Interviewer: A threonine on an exposed strand sits at the center of this site, met by both side chains and backbone of a nanobody. The target is the LPS-assembly lipoprotein from Hyphomicrobiales.

Target sequence: MSLPERGRLFRAFPRREFLVVAAALLLGGCTVRPLYMAEPTSPGGAPTGMAATLSSISVKPVTTRMAQEVRNQLVFLLNRGGAEPAQPAYYMTLVVSEAVQATATTQISNVANVPTADTLTLTGTYTLIDAKTNKPVLTGKRTVMSSFDVPQQEYAAIRAQANAQSRAARELAQFLQLAVAQDLAHHATK

Starting nanobody: QVQLQESGGGLVQAGGSLRLSCTTSGLDFDDYLLSWFRQAPGEEREFVGAIFPKGDATDYADSVKGRFTISRDNAKNTFYLQMNSLKTEDTAVYYCAANDLSRGGSADEPDYWGQGTQVTVSS

Computed backbone of the complex, before any changes:
């Protein structure tokens, strides 16, 4: 009378559950989630969590064209395209430095080389300050590098560098926003 | 082997001025946030101000803004706190400090500290 129990074991749900789990893992493994997924919000549509914290940051004015371009991109990212906060929880001091160095040359004579490619290095240094206590909270830096071709025609070279500067400023702003988010998350758990 | 040493502390009358120096070794000013803190007896250590690498941007505590100025001399590996219009509440031990910017992290917990120098403001 023990032979019928072999049929019960053979018909147990484990194979069905295994196949469903395996299919779910395969589908989940192939699924790419967009980076632009909506941030958590509260009732009434206000951002919550990290999105609320980032949108509470006011970036102080800067003095150079490169710093202003980075600041504009960073403010856009922090506020998700919205306005800067009227009553910020944090102030950020931002300093941007730029270096350009030849990374490839072409010999035009026995004693002269001219650049054919340059590397742009853009470094953003920040300090985040608690607006209520005026105490520093976080500090750090991020660096981006971008290579570009240097055309022989002068105005084309000027435009090539300007385009590289704009790309580097956007990339740096993305890295700074990520760095601030990561550092704030770590600071909160301490 | 980063080392910081304050100097220039002392006794000064209210309304007077004093300049503190922080001599450093083992660091490149371009990689560090350089800062001053102070601690009065029985109080928590408080931020005074900081100077950024390149561009010479500065941040100051509200209590000292307009009276104190931070500067640096990279060739001498030294940075300074110029204190003007001193008040008796500025009496404290003053510390210089440095944060490694490539590491990042908490700005109120510098990676390196000096020994401290006493500043006493008499009325």
């Amino acid at each position: 009378m023990s032979l019928p129990e072999r049929g019960r074991l053979f018909r147990a749900f484990p194979r069905r559950e295994f196949l469903v789990v395996a299919a779910a893992l395969l589908l989940g493994g192939c699924t790419v989630r967009p980076l632009y997924m909506a941030e958590p919000t509260s009732p009434g549509g206000a951002p919550t969590g990290m999105a609320a914290t980032l949108s509470s940051i006011s970036v102080k004015p800067v003095t150079t064209r490169m710093a202003q371009e980075v600041r504009n991109q960073l403010v856009f990212l922090l506020n998700r395209g919205g306005a800067e906060p009227a009553q910020p929880a944090y102030y950020m001091t931002l300093v941007v430095s730029e270096a350009v160095q030849a990374t490839a040359t072409t010999q035009i004579s026995n004693v002269a080389n001219v650049p054919t490619a340059d590397t742009l290095t853009l470094t953003g240094t920040y300090t985040l300050i608690d607006a209520k206590t005026n105490k520093p909270v976080l500090t750090g830096k991020r660096t981006v590098m971008s290579s570009f071709d240097v055309p022989q025609q002068e105005y084309a070279a000027i435009r090539a560098q300007a385009n590289a500067q704009s790309r580097a400023a956007r990339e740096l702003a993305q890295f700074l926003q990520l760095a601030v988010a990561q550092d704030l998350a770590h600071h909160a758990t301490k | 082997q980063v080392q910081l040493q304050e100097s220039g502390g002392g006794l000064v009358q209210a309304g007077g001025s004093l300049r503190l120096s922080c001599t450093t070794s083992g660091l490149d000013f371009d990689d560090y946030l350089l800062s001053w803190f102070r601690q009065a007896p029985g109080e928590e250590r408080e931020f005074v101000g900081a100077i950024f690498p390149k561009g010479d941007a500065t941040d100051y505590a509200d209590s000292v803004k307009g009276r104190f100025t931070i500067s640096r001399d990279n060739a001498k590996n030294t940075f300074y706190l110029q204190m003007n219009s001193l008040k008796t509440e500025d009496t404290a031990v003053y510390y210089c400090a440095a944060n490694d910017l490539s590491r990042g992290g908490s700005a109120d917990e510098p990676d390196y500290w000096g020994q401290g120098t006493q500043v006493t403001v008499s009325s």

How do they meet?

Designer: That threonine is the target's Thr139. The binder's CDR3 loop runs along its strand, CDR1 reaches target Lys141, and CDR2 covers the neighboring strands. All structures and binding outcomes here are computed predictions, with no assay behind them. Numbering is sequential along each chain and follows no antibody scheme.

Interviewer: What comes of changing the binder's leucine 33 to tyrosine in CDR1 and alanine 57 to valine in CDR2?

Designer: A predicted gain, so this mutant becomes the current lead. Tyr33 keeps the contact with target Thr139 and adds Thr127, while Val57 settles against target Val95, which alanine only grazed. Both may fill space better, though their contributions can't be separated.

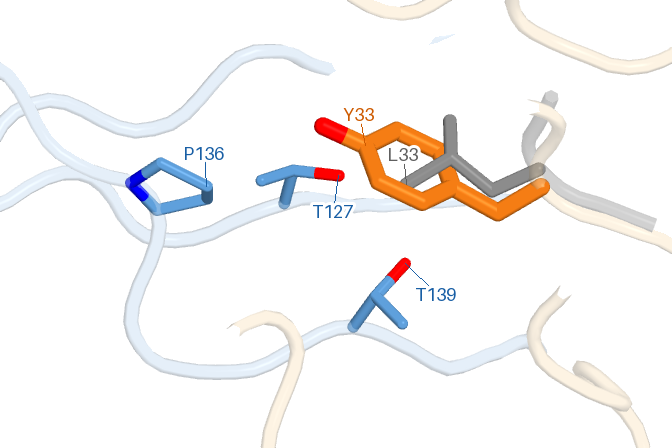
Leucine 33 to tyrosine, with the old side chain gray, the new one orange, and target Thr127, Pro136 and Thr139 blue. Here and below, any dashes link polar atoms that lie close in one sampled model; some don't hold up in repeat predictions, and the text doesn't count them.

Interviewer: And aspartate 30 to leucine in CDR1, with lysine 54 to asparagine in CDR2?

Designer: Predicted binding is about the same, and the current lead stays. Before and after, position 30 only brushes target Lys141, and position 54 skims target Val95 and Ser97. Binder Ser106 loses its hydrogen bond to target Lys190 without evident cost.

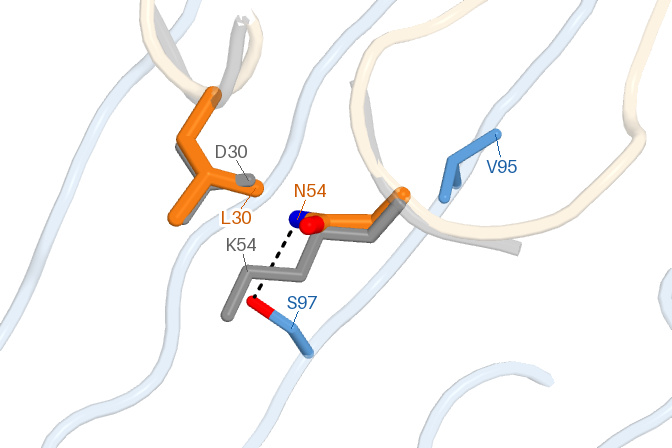
Lysine 54 to asparagine and aspartate 30 to leucine, with target Val95 and Ser97.

Interviewer: What about aspartate 30 to glutamate, tyrosine 33 to proline and, in CDR3, leucine 101 to glutamate?

Designer: Together they are expected to hurt badly. No reliable binding arrangement emerges, so there are no new contacts to read. In the current lead, Tyr33 covers target Thr127 and Thr139, and Leu101 lies against target Thr125 and Thr139 through Lys141. Losing either could matter.

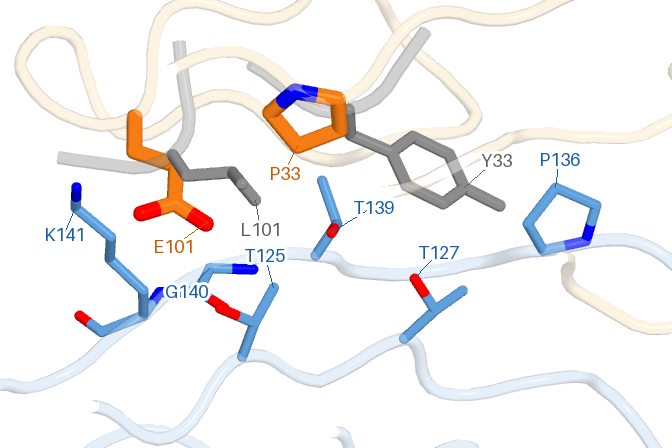
Leucine 101 to glutamate and tyrosine 33 to proline, laid onto the earlier pose near target Thr125, Thr139 and Lys141.

Interviewer: And leucine 101 to glutamate alone?

Designer: A large predicted loss, again without a dependable pose. Leucine combines nonpolar packing with a backbone hydrogen bond to target Lys141. A carboxylate probably pays too much to shed water there, even beside a lysine.

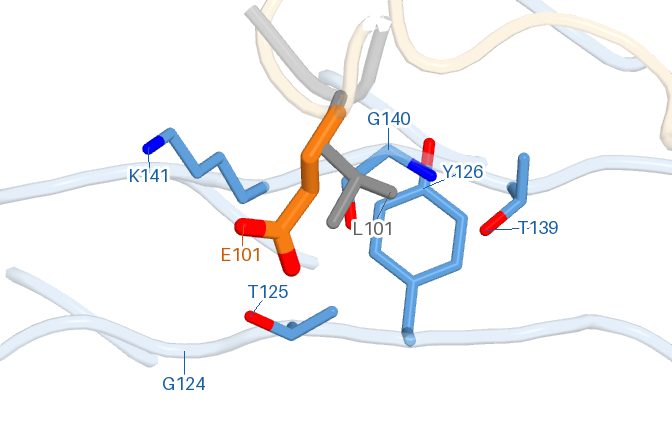
Leucine 101 to glutamate, laid onto the earlier pose near target Thr125, Gly140 and Lys141.

Interviewer: How does alanine 107 to valine fare in CDR3?

Designer: It is expected to enhance affinity and joins the current lead. Like alanine, valine touches target Pro136 through Thr139 and forms a backbone hydrogen bond with Val137. Its branched side chain suits strand geometry and may fit more snugly. Binder Asp59 meanwhile loses its salt bridge to target Lys60 and its packing against Thr93.

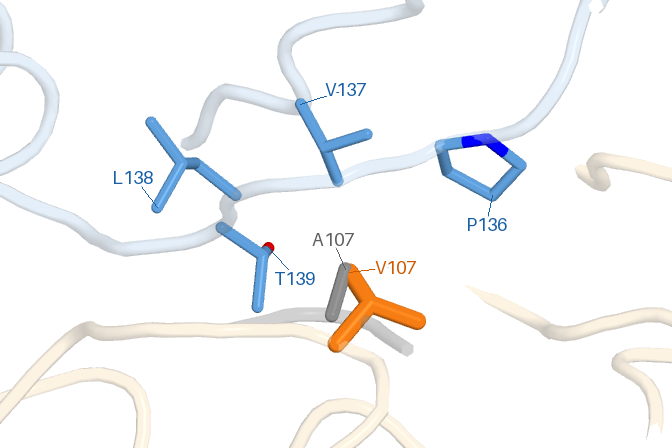
Alanine 107 to valine, with target Pro136 through Thr139.

Interviewer: Suppose CDR1 takes aspartate 31 to arginine and tyrosine 33 to leucine?

Designer: Predicted binding is far weaker, and the nanobody can't be placed with confidence. Asp31 had a salt bridge with target Lys141, which arginine would tend to repel. Since the starting design accommodates Leu33, I suspect the charge reversal, though it isn't tested alone.

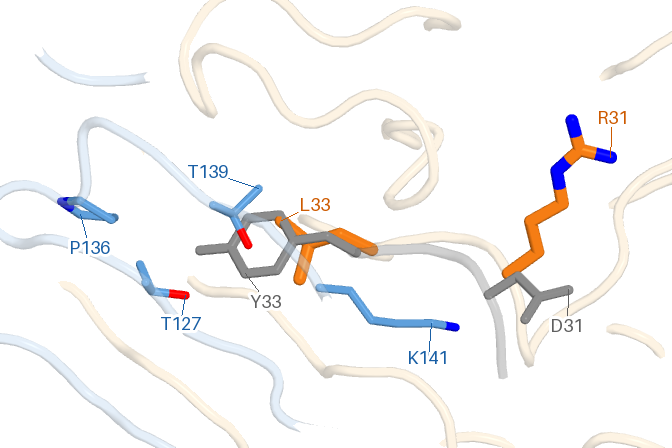
Tyrosine 33 to leucine and aspartate 31 to arginine, with target Thr139 and Lys141.

Interviewer: What of phenylalanine 52 to histidine and proline 53 to lysine in CDR2, plus glycine 105 to glutamate in CDR3?

Designer: The calculation strongly disfavors them. Phe52 spans target Thr93, Val95 and Thr125 through Thr127, whereas histidine retains only Thr125. Lys53 gains target Val95 and a hydrogen bond to Ser97, and Glu105 keeps the backbone bond to target Thr139, but binder Asn99 slips off that threonine. The smaller, more polar ring may explain part of the loss.

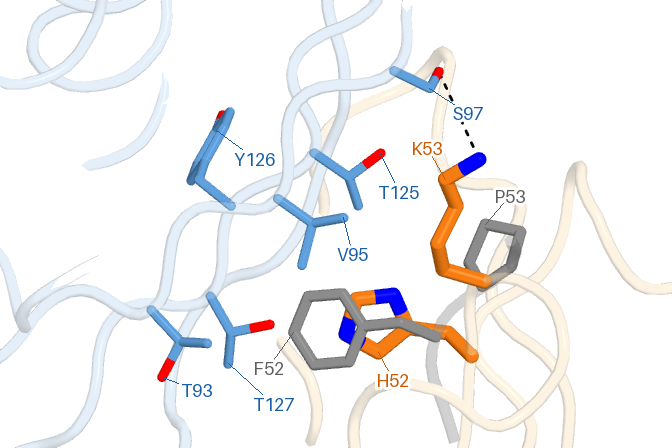
Phenylalanine 52 to histidine and proline 53 to lysine, with target Val95, Ser97 and Thr125.

Interviewer: And aspartate 59 to leucine in CDR2?

Designer: It is expected to reduce affinity sharply. Leucine rests against target Thr127 and Ile129, which aspartate only skimmed, while binder Asn99 loses its packing with target Thr139. These contacts don't explain so large a drop.

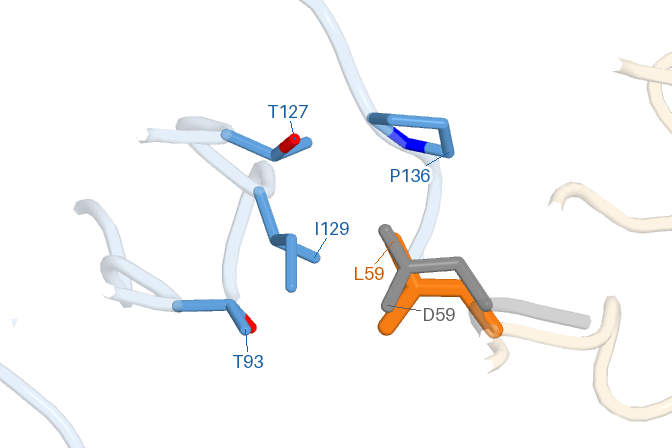
Aspartate 59 to leucine, with target Thr93, Thr127, Ile129 and Pro136.

Interviewer: How about lysine 54 to isoleucine, with glutamate 109 to aspartate in CDR3?

Designer: That pair is expected to hurt. Ile54 makes fuller contact with target Val95 and Ser97, and Asp109 preserves the salt bridge to target Lys190, so the contacts offer no clear cause.

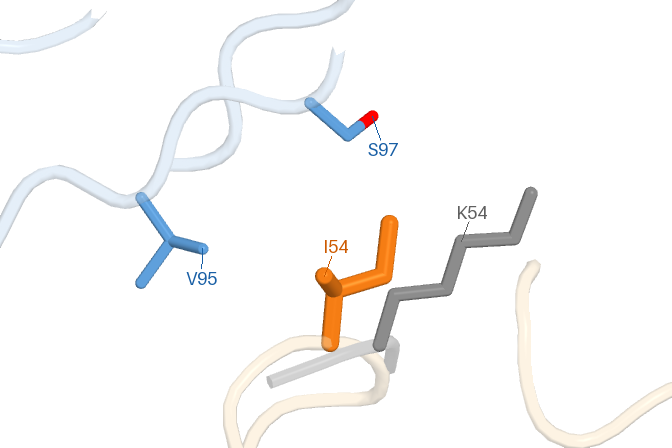
Lysine 54 to isoleucine, with target Val95 and Ser97.

Interviewer: What happens with phenylalanine 52 to tryptophan, proline 53 to tyrosine and, in CDR3, serine 106 to glutamate?

Designer: Predicted binding is far stronger, and all three enter the current lead. Trp52 covers the same target residues with a broader ring. Tyr53 lies on target Val95 and Ser97, whereas proline just grazed Thr125. Glu106 turns serine's hydrogen bond with target Lys190 into a salt bridge, hydrogen bonds to His187 and touches Leu138. Binder Asp108 also pairs with target Lys190, and binder Asp59 meets target Pro136. Aromatic coverage and charge pairing may both contribute.

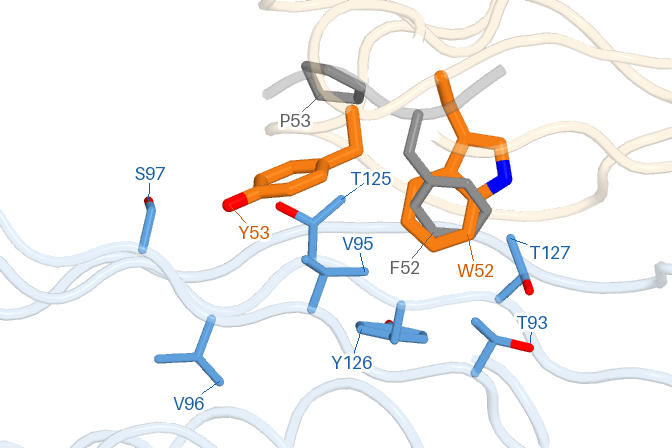
Phenylalanine 52 to tryptophan and proline 53 to tyrosine, with target Thr93, Val95, Ser97 and Thr125.

Interviewer: And tyrosine 53 to leucine, with asparagine 99 to serine and valine 107 to arginine in CDR3?

Designer: A steep predicted loss, with no trustworthy pose. Asn99 was hardly touching target Thr139, but Tyr53 and Val107 both sat against target strands. A long, charged arginine may fit poorly beside target Pro136 and Leu138, though the blame could be shared.

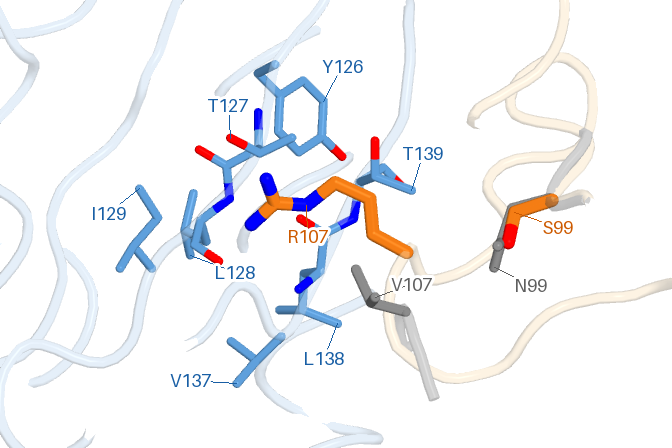
Valine 107 to arginine and asparagine 99 to serine, laid onto the earlier pose near target Val137, Leu138 and Thr139.

Interviewer: Within CDR3, what about glycine 104 to serine, glycine 105 to tyrosine and glutamate 106 to methionine?

Designer: This mutant is disfavored by the calculation. Position 104 stays peripheral. Tyr105 keeps its backbone bond and adds target Leu138, Asp183 and a hydrogen bond to His186. Met106 still touches target His187 and Lys190 but forfeits the hydrogen bond and salt bridge, and binder Asp59 leaves target Pro136. The added packing apparently doesn't compensate.

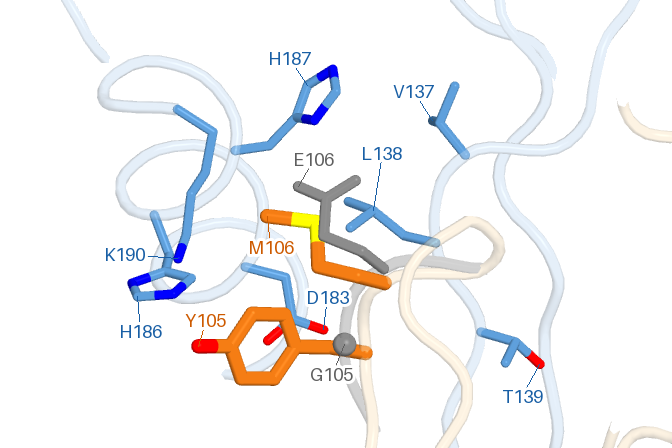
Glutamate 106 to methionine and glycine 105 to tyrosine, with target His186, His187 and Lys190.

Interviewer: And tyrosine 53 to phenylalanine?

Designer: Essentially no predicted change, so tyrosine stays. Phenylalanine holds on to target Val95 and gives up Ser97, suggesting that the hydroxyl adds little.

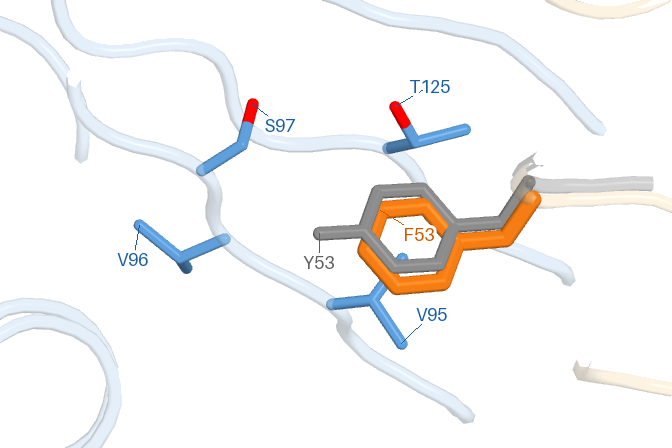
Tyrosine 53 to phenylalanine, with target Val95 and Ser97.

Interviewer: How do asparagine 99 to arginine and glutamate 106 to tyrosine fare?

Designer: They are expected to reduce affinity greatly. Arg99 finds no consistent partner, and Tyr106 touches target Val137, Leu138 and His187 without replacing the salt bridge to Lys190. Binder Phe47 loses target Pro136, and binder Trp52 loses target Thr93 and Val95, suggesting a wider shift.

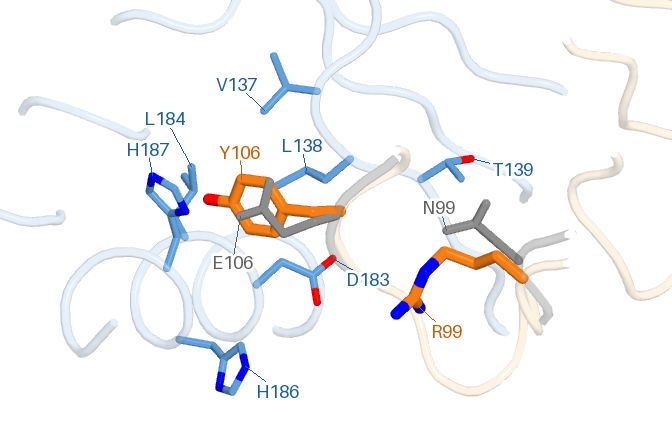
Glutamate 106 to tyrosine and asparagine 99 to arginine, with target Val137, Leu138 and His187.

Interviewer: What about tyrosine 33 to tryptophan with leucine 101 to aspartate?

Designer: Predicted binding is much weaker. Trp33 trades target Thr139 for Thr127 and Pro136. Asp101 keeps the backbone bond and adds a hydrogen bond to target Thr139, but loses packing against Gly140 and Lys141. Binder Asp62 also loses its hydrogen bond to target Asn134. This fits an intolerance of acids at 101, although tryptophan may contribute.

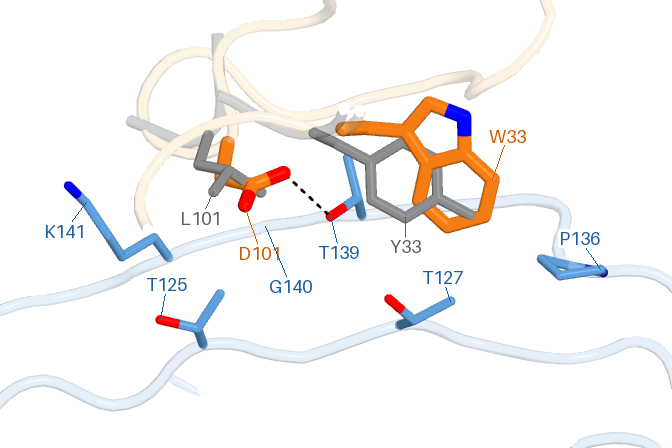
Leucine 101 to aspartate and tyrosine 33 to tryptophan, with target Thr127, Thr139 and Lys141.

Interviewer: And aspartate 31 to glutamate, aspartate 59 to glutamine and valine 107 to isoleucine?

Designer: The calculation puts them about level with the current lead, which stands. Glu31 retains the salt bridge to target Lys141, Ile107 matches valine's contacts, and Gln59 adds a hydrogen bond to target Thr127. Binder Leu101 loses touch with target Gly140, but the interface chemistry is largely conserved.

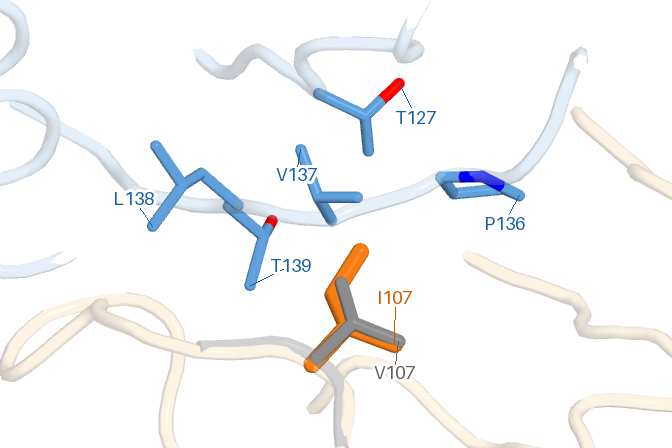
Valine 107 to isoleucine, with target Pro136 through Thr139.

Interviewer: What comes of tyrosine 33 to isoleucine and glycine 104 to aspartate?

Designer: A large predicted loss. Ile33 still meets target Thr139. Where glycine made little contact, Asp104 forms a salt bridge with target Arg142 but also approaches the negatively charged Asp183. Binder Asp31 loses its salt bridge, and binder Leu101 loses target Thr139 and Gly140. Repulsion or the loss of glycine's flexibility may displace the loop.

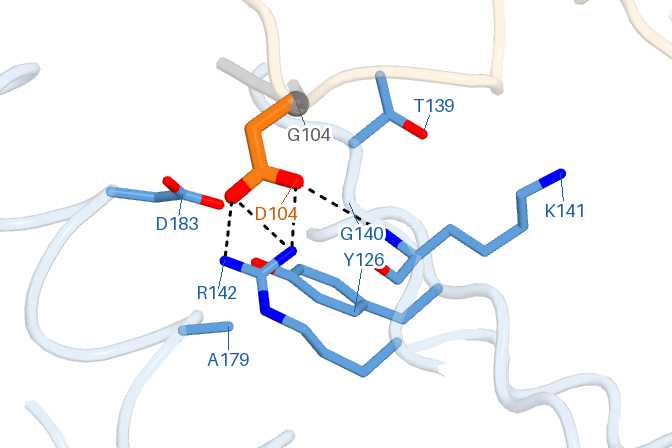
Glycine 104 to aspartate, with target Gly140, Arg142 and Asp183.

Interviewer: Which design comes out best overall?

Designer: The one carrying leucine 33 to tyrosine, phenylalanine 52 to tryptophan, proline 53 to tyrosine, alanine 57 to valine, serine 106 to glutamate and alanine 107 to valine. Its predicted binding is far stronger than the starting design's, and its interface is modelled with confidence.

Final sequence: QVQLQESGGGLVQAGGSLRLSCTTSGLDFDDYYLSWFRQAPGEEREFVGAIWYKGDVTDYADSVKGRFTISRDNAKNTFYLQMNSLKTEDTAVYYCAANDLSRGGEVDEPDYWGQGTQVTVSS

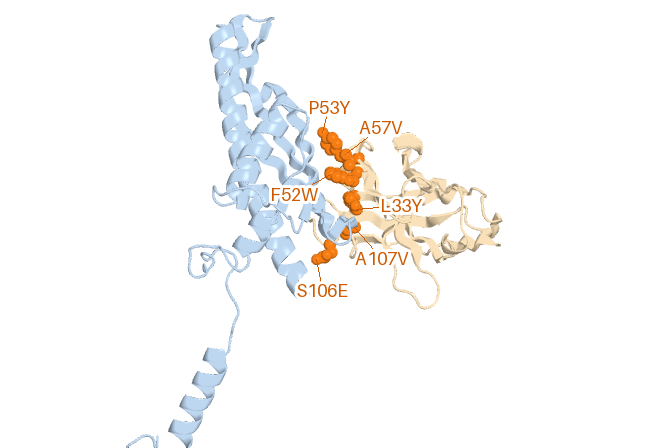
The final complex, with the target pale blue, the binder pale orange and side chains that differ from the start as orange spheres.

Interviewer: So what does this target want from a binder?

Designer: The predictions favor a CDR3 whose backbone at 101, 105 and 107 bonds to target Lys141, Thr139 and Val137, with leucine at 101 and valine or isoleucine at 107. Over the strands bearing target Val95 and Thr125, they favor aromatics: tryptophan at binder position 52 and tyrosine or phenylalanine at 53. Binder Tyr33 and Val57 are favored as a pair. Acids suit the flanks, with binder position 31 facing target Lys141, and 106, 108 and 109 around target Lys190.

They disfavor an acid at binder position 101 and leucine at 59. Less certainly, because the edits come in groups, they disfavor arginine at 31 or 107, histidine at 52, aspartate at 104 and removing the charge at 106. New contacts alone are a poor guide, since several mutants add them while losing established ones and end up with weaker predicted binding.